Side-chain recognition between a minibinder and Trm112

The surface covered by the binder on the multifunctional methyltransferase subunit Trm112 was a largely nonpolar patch, built from helices and loops and bordered by basic side chains.

Target sequence: MKLLSLNFLTCAAKACKVSAASFPLHPKDAELVEDDIEVNPQLLLNVLPRLDWAALRTNATELGFPELPAEPPSAEQLQGDEKMLKDLHHLLMETQIMEGKLVCGNCGHEYAIREGIANFLLPSHLV

Starting minibinder, 63 residues: NLEEELRRKAREFLRAVEEGDFEAAIRLFDIIQQLAVEAGSEEAVRIFNRILRRLVHWLEENQ

Modelled complex:
Amino acid sequence: MKLLSLNFLTCAAKACKVSAASFPLHPKDAELVEDDIEVNPQLLLNVLPRLDWAALRTNATELGFPELPAEPPSAEQLQGDEKMLKDLHHLLMETQIMEGKLVCGNCGHEYAIREGIANFLLPSHLV
Amino acid sequence: NLEEELRRKAREFLRAVEEGDFEAAIRLFDIIQQLAVEAGSEEAVRIFNRILRRLVHWLEENQ
Repeated sequence: MKLLSLNFLTCAAKACKVSAASFPLHPKDAELVEDDIEVNPQLLLNVLPRLDWAALRTNATELGFPELPAEPPSAEQLQGDEKMLKDLHHLLMETQIMEGKLVCGNCGHEYAIREGIANFLLPSHLV
Repeated sequence: NLEEELRRKAREFLRAVEEGDFEAAIRLFDIIQQLAVEAGSEEAVRIFNRILRRLVHWLEENQ
């Protein structure tokens, strides 16, 4: 599961739909795998506006990455900072969670990750 | 039934991806996640995980 995927996932429990703490999910006991993918600056520029940046910062810090800036970088900042470009590429495109769990901040439910696949099954009374 | 609706929304998502309509694809993704959770079957979870992988793959391919 790509780290980027966490930016689109919320807790599935019915009681969590009204809670801000249901997003983002929080990785725990994560085993990371890193791919080698060619850097594409234009791809990053297209993807960044589509992300919840605060959620990405939270997840990146939890996984042991350096703290991201408080605001998403502008196109000018990325074009002028090769290190920032490479670091975001690594985080967003090259980082996967292969084992571990995703924890809801509202209800504490743990979604297992096995072989890079998250299990979103819930008992019927929670849906 | 929820699995039929889920499959219908999944096809709409794949079409939005083919057409390059990112905003439509994201709206459909949110609907698909909700339907898969409500259906609660292993098949529904498999469909959702395929759509999640397709979304991420699309973000990586858009060069």

On the target, the helical residue Phe8 and the loop residues Leu9 and Phe120 offered hydrophobic surface, with Lys2, Lys17 and Arg50 around them. The binder laid its second and third helices across this patch. All structures and binding outcomes described here were predicted by computation, and none was measured. Each mutant carried one change and was compared with the parent sequence, meaning the best design up to that point.

Mutant 1. F22Q replaced Phe22, which lay in the binder's second helix against the target's Arg50. The mutant's predicted binding fell below that of the parent sequence, and the change was discarded. No reliable binding mode emerged. An aromatic ring can offer arginine a broad face to rest on, which a flexible amide probably could not replace.

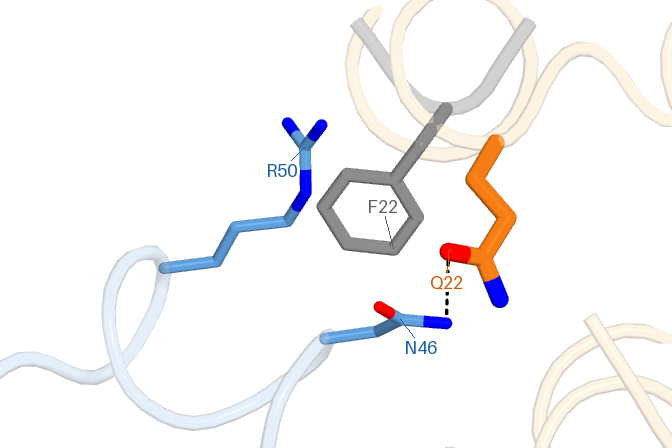
F22Q beside the target's Asn46 and Arg50, with the old side chain gray, the new one orange and target residues blue, as in all the close-ups. Each close-up shows one of several predicted models, with close polar atoms joined by dashes; a bond that most other predictions lack is treated as absent in the text.

Mutant 2. Q34N shortened Gln34, a second-helix residue of the binder that rested on the target's Lys17. Relative to the parent sequence, the change weakened the predicted association and was not kept. The complex could not be modelled with confidence. Asparagine, shorter by a methylene group, may have fallen short of the lysine, with no charge to attract it from a distance.

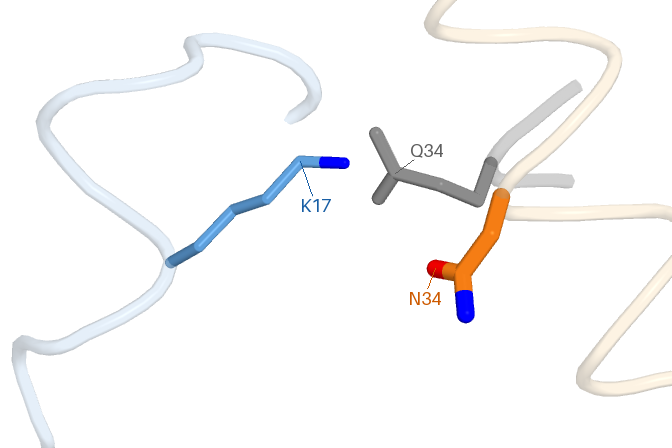
Q34N and the target's Lys17.

Mutant 3. Q63H altered the binder's last residue, which lay in a loop and had no lasting contact with the target. In the prediction this looked like an even trade, so Gln63 stayed. His63 formed a backbone hydrogen bond to the target's Asn46, while the binder's Leu59 lost touch with the target's Val47. A bond at a mobile chain end was presumably worth little.

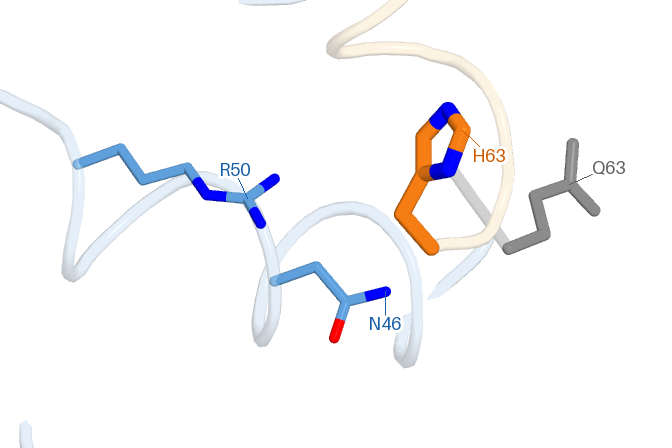
Q63H near the target's Asn46 and Arg50, with the old binder superposed on the new pose.

Mutant 4. V37A trimmed Val37, in the binder's second helix, where it met the target's Ala12 and Val127. The mutant was predicted to bind better and became the parent sequence. Ala37 only grazed the target's Ala12, Phe120, Leu122 and Val127. Farther away, the binder's Leu59 exchanged the target's Leu4 and Val47 for Arg50, and the binder's Glu60 reached the target's Met93. Removing a branched side chain may have let the binder settle differently, and alanine also suits a helix better than valine does.

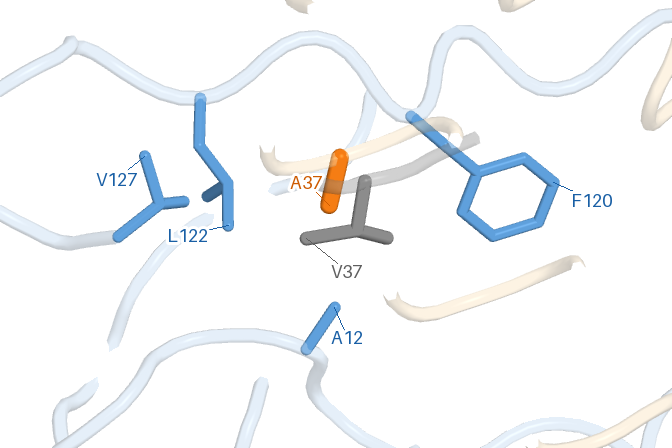
V37A among the target's Ala12, Phe120, Leu122 and Val127.

Mutant 5. L59D put a carboxylate in place of Leu59, which lay in the binder's third helix against the target's Phe8 and Arg50. Predicted binding fell far short of the parent's, and leucine was retained. No dependable pose was found. Although an arginine was near, aspartate probably paid heavily for shedding water beside the aromatic ring, and it lacked leucine's nonpolar surface.

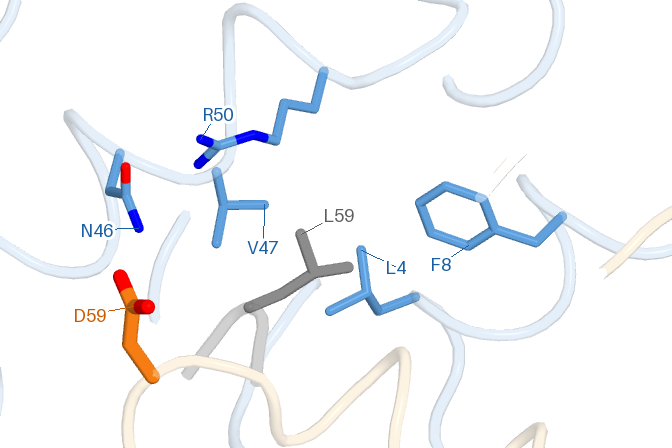
L59D, superposed on the earlier design's pose, with the target's Leu4, Phe8, Asn46, Val47 and Arg50.

Mutant 6. N62G removed the side chain of Asn62, in the binder's terminal loop, which had brushed the target's Asn40, Gln42 and Leu43. The change greatly strengthened the predicted association and joined V37A in the parent sequence. Gly62 lay lightly against the target's Leu43 and Asn46. The binder's Val45 gained the target's Phe120, and its Leu59 returned to the target's Leu4 while leaving Arg50. The binder's Glu60 no longer rested on the target's Lys2 and Met93, though its salt bridge to Lys2 survived. Glycine's small size and backbone freedom may have allowed the third helix to seat more comfortably.

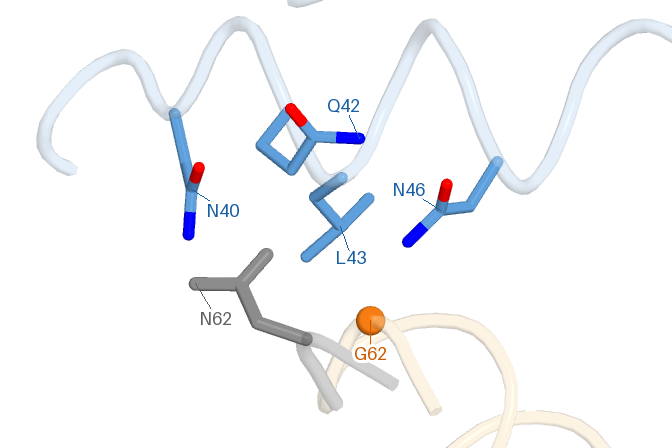
N62G near the target's Asn40, Gln42, Leu43 and Asn46.

Mutant 7. L59I substituted an isomer for the binder's Leu59, then in contact with the target's Leu4 and Phe8. In the model this was a long step backward, and it was rejected. Ile59 touched the target's Phe8, Val47 and Arg50, but not Leu4. The binder's Glu60 gained a backbone hydrogen bond to the target's Asn46, while its Val45, Asn49 and Leu52 all left the target's Phe120. Branching closer to the backbone may have displaced the helix, suggesting that shape mattered here as well as hydrophobicity.

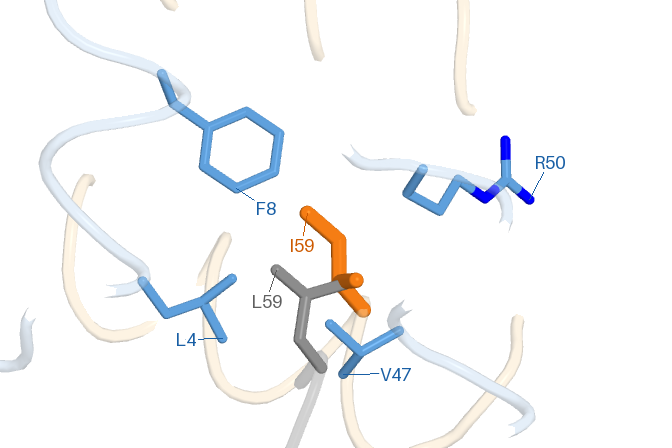
L59I with the target's Leu4, Phe8, Val47 and Arg50.

Mutant 8. E60M replaced Glu60, near the end of the binder's third helix, which formed a salt bridge with the target's Lys2. The mutant was kept as the new parent sequence, being predicted to bind better. Met60 lay against the target's Lys2 and Met93, and the binder's Glu38 regained contact with the target's Val127. Exposed salt bridges often yield little because water competes for both charges, so covering nonpolar surface was plausibly the better use of this position.

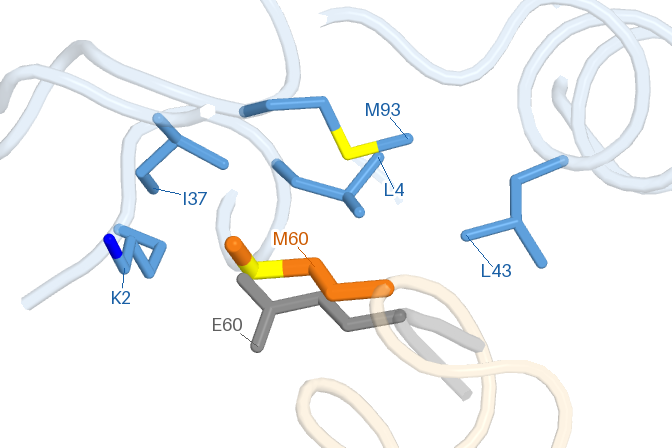
E60M with the target's Lys2, Leu4, Ile37, Leu43 and Met93.

Mutant 9. N49L made a nonpolar residue of Asn49, which sat in the binder's third helix against the target's Phe120. The mutant's computed binding lagged far behind the parent's, and asparagine stayed. Leu49 touched the same ring and no other contact changed, so the contacts did not explain the result.

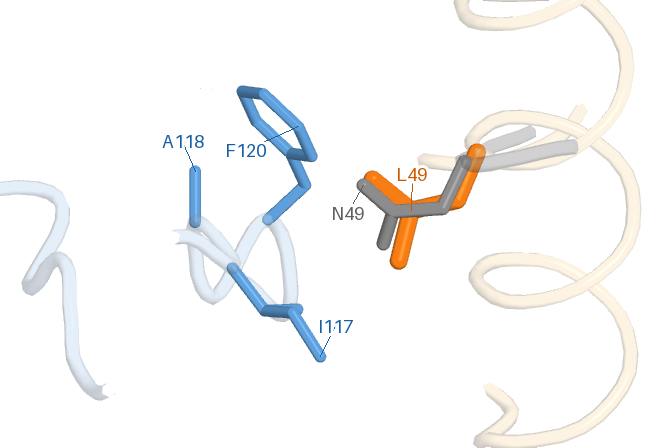
N49L beside the target's Ile117, Ala118 and Phe120.

Mutant 10. N49M placed a longer, unbranched side chain at the same site, where the binder's Asn49 met the target's Phe120. Relative to the parent sequence, the predicted association was much weaker, and the change was dropped. Met49 kept the ring contact, but the binder's Leu52 lost it. Taken with leucine, this suggested that a small polar residue suited the edge of this target loop, perhaps because its backbone needed access to water or another hydrogen-bonding partner.

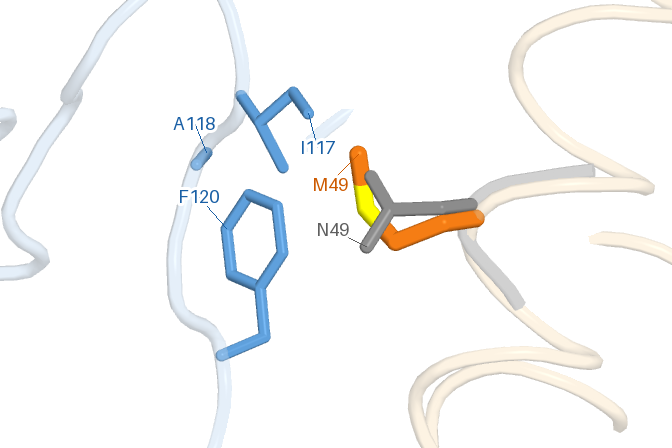
N49M beside the target's Ile117, Ala118 and Phe120.

Mutant 11. Q33K introduced a positive charge at Gln33, in the binder's second helix, which hydrogen-bonded to the backbone of the target's Thr10. The prediction showed a large setback, and glutamine was retained. Lys33 preserved that bond, added another to Thr10 and touched the target's Phe120. The binder's Asn49 moved to the target's Ile117 and the backbone of Ala118, abandoning Phe120 along with the binder's Val45 and Leu52. The new hydrogen bonds apparently could not repay the lost packing and the likely cost of partly burying a charge.

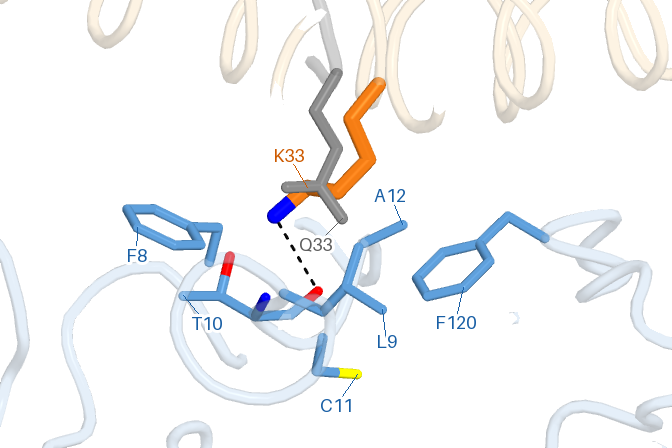
Q33K with the target's Phe8, Leu9, Thr10, Cys11, Ala12 and Phe120.

Mutant 12. Q34D put a short acidic residue in place of the binder's Gln34, which rested on the target's Lys17. The prediction was neither gain nor loss, and the parent sequence stood. Asp34 made only glancing contact with the target's Ala12 and Lys17. Attraction to the lysine may have made up for the shorter reach, as neutral asparagine could not, although that change was tested in an earlier parent.

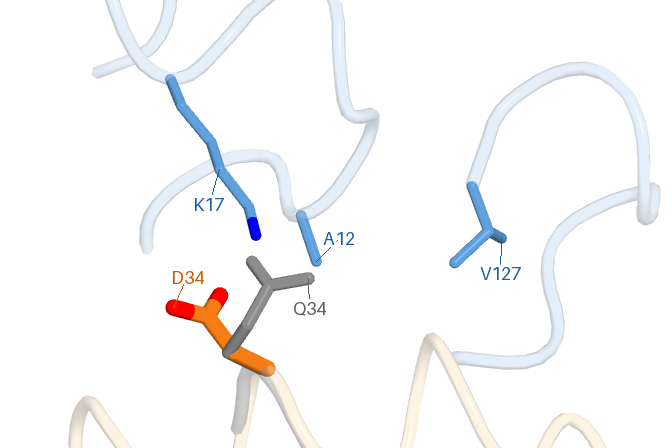
Q34D near the target's Ala12, Lys17 and Val127.

Mutant 13. F48K replaced Phe48, in the binder's third helix, whose ring lay on the target's Leu9 and Phe120. Modelled binding was far poorer than the parent's, and the mutant was set aside. Its position on the target was uncertain. Lysine probably both removed a broad packing surface and brought a charge into a hydrophobic site.

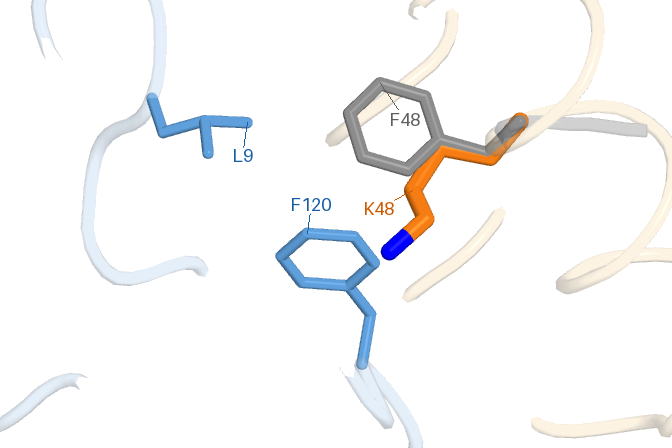
F48K, superposed on the earlier design's pose, with the target's Leu9 and Phe120.

Mutant 14. L55V shortened Leu55, a third-helix residue of the binder in contact with the target's Phe8. The change sharply weakened the predicted association and was not carried forward. No trustworthy complex was obtained. Valine, though still nonpolar, may have been too short to reach the ring, and it is less favorable in a helix.

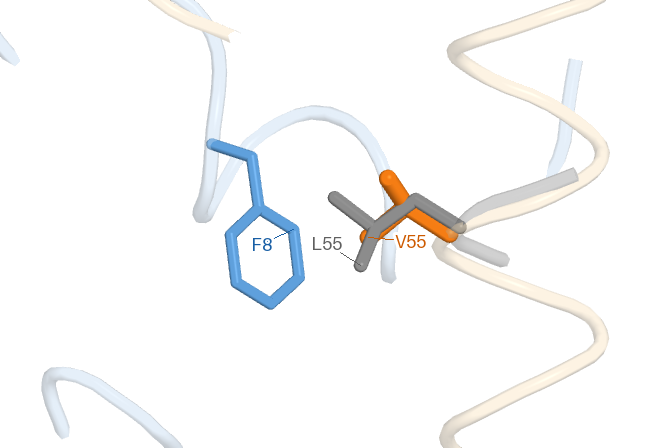
L55V and the target's Phe8.

Mutant 15. F22R set an arginine in place of the binder's Phe22, which lay against the target's Arg50. This looked like a major reverse in the model, and phenylalanine stayed. Arg22 came close to the like charge of Arg50, and the binder shifted. Its Ile26 and Phe29 left the target's Phe8, its Val45 traded the target's Phe120 for Asn119, and its Asn49 gained the target's Ile117 and a hydrogen bond to the Ala118 backbone. Repulsion probably compounded the loss of the ring.

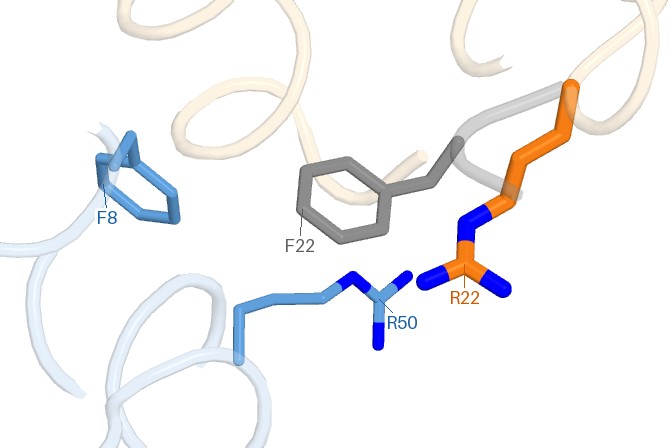
F22R with the target's Phe8 and Arg50.

Mutant 16. Q33G removed the side chain by which the binder's Gln33 bonded to the backbone of the target's Thr10. The mutant was dropped, with much worse predicted binding. The model gave no well-defined pose. Glycine could not supply the bond and may also have loosened the helix. Together with lysine, it suggested that this site called for a long but neutral hydrogen-bonding side chain.

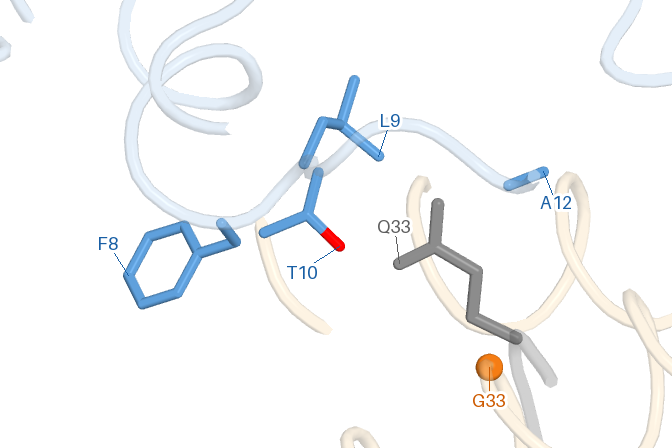
Q33G with the target's Phe8, Leu9, Thr10 and Ala12.

Mutant 17. F22D exchanged the binder's Phe22 for a charge opposite to that of its target partner, Arg50. Predicted binding ran well below the parent's, a large loss, and the change was rejected. Asp22 did form a salt bridge with Arg50, and the binder's Asn49 bonded to the backbone of the target's Ala118. However, the binder's Val45, Asn49 and Leu52 came away from the target's Phe120. Since neutral, basic and acidic replacements had all fared worse, the ring's bulk and flat face seemed to matter more than charge pairing.

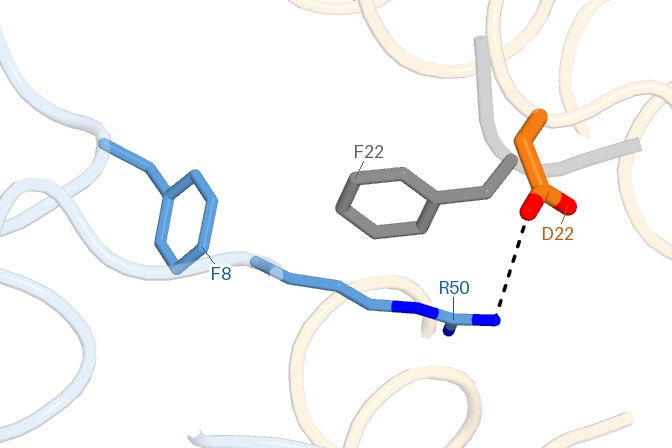
F22D with the target's Phe8 and Arg50.

Mutant 18. L59M put an unbranched chain in place of the binder's Leu59, which in this parent touched the target's Leu4, Phe8 and Arg50. The predicted association weakened greatly, and leucine was retained. Like isoleucine, Met59 touched the target's Phe8, Val47 and Arg50 and missed Leu4. The binder's Asn49 bonded to the backbone of the target's Ala118, but both it and the binder's Val45 lost the target's Phe120, and the binder's Glu38 lost the target's Val127. Leucine's particular shape probably helped keep the whole helix in register.

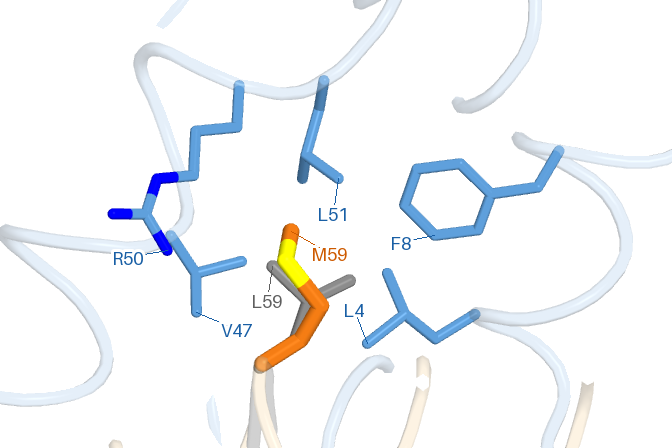
L59M with the target's Leu4, Phe8, Val47, Arg50 and Leu51.

The best design overall was mutant 8, which combined V37A, N62G and E60M. It was predicted to bind far better than the starting design, and its interface was modelled with confidence.

Final sequence: NLEEELRRKAREFLRAVEEGDFEAAIRLFDIIQQLAAEAGSEEAVRIFNRILRRLVHWLMEGQ

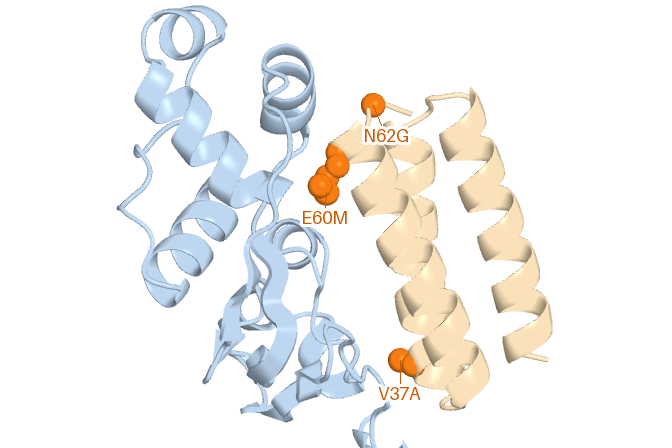
The whole final complex, with the target pale blue, the binder pale orange and the side chains that differ from the start as orange spheres.

The predictions favored a binder that closely covered both aromatic landmarks of the target. The target's Phe8 was met by the binder's Ile26, Phe29, Leu55 and Leu59, and the target's Phe120 by the binder's Val45, Phe48, Asn49 and Leu52. Among the binder positions varied, 22 and 48 did best with phenylalanine, 55 and 59 with leucine, and 49 with the small, polar asparagine. Position 33 favored glutamine, directed at the backbone of the target's Thr10, while position 34 accepted glutamine or aspartate beside the target's Lys17. At the margins, the models preferred small residues at binder positions 37 and 62, and methionine at 60 against the target's Lys2 and Met93. They disfavored charges in place of the binder's central hydrophobic residues, shortened or reshaped leucines over the target's Phe8, and new polar contacts that came at the expense of packing on the target's Phe120.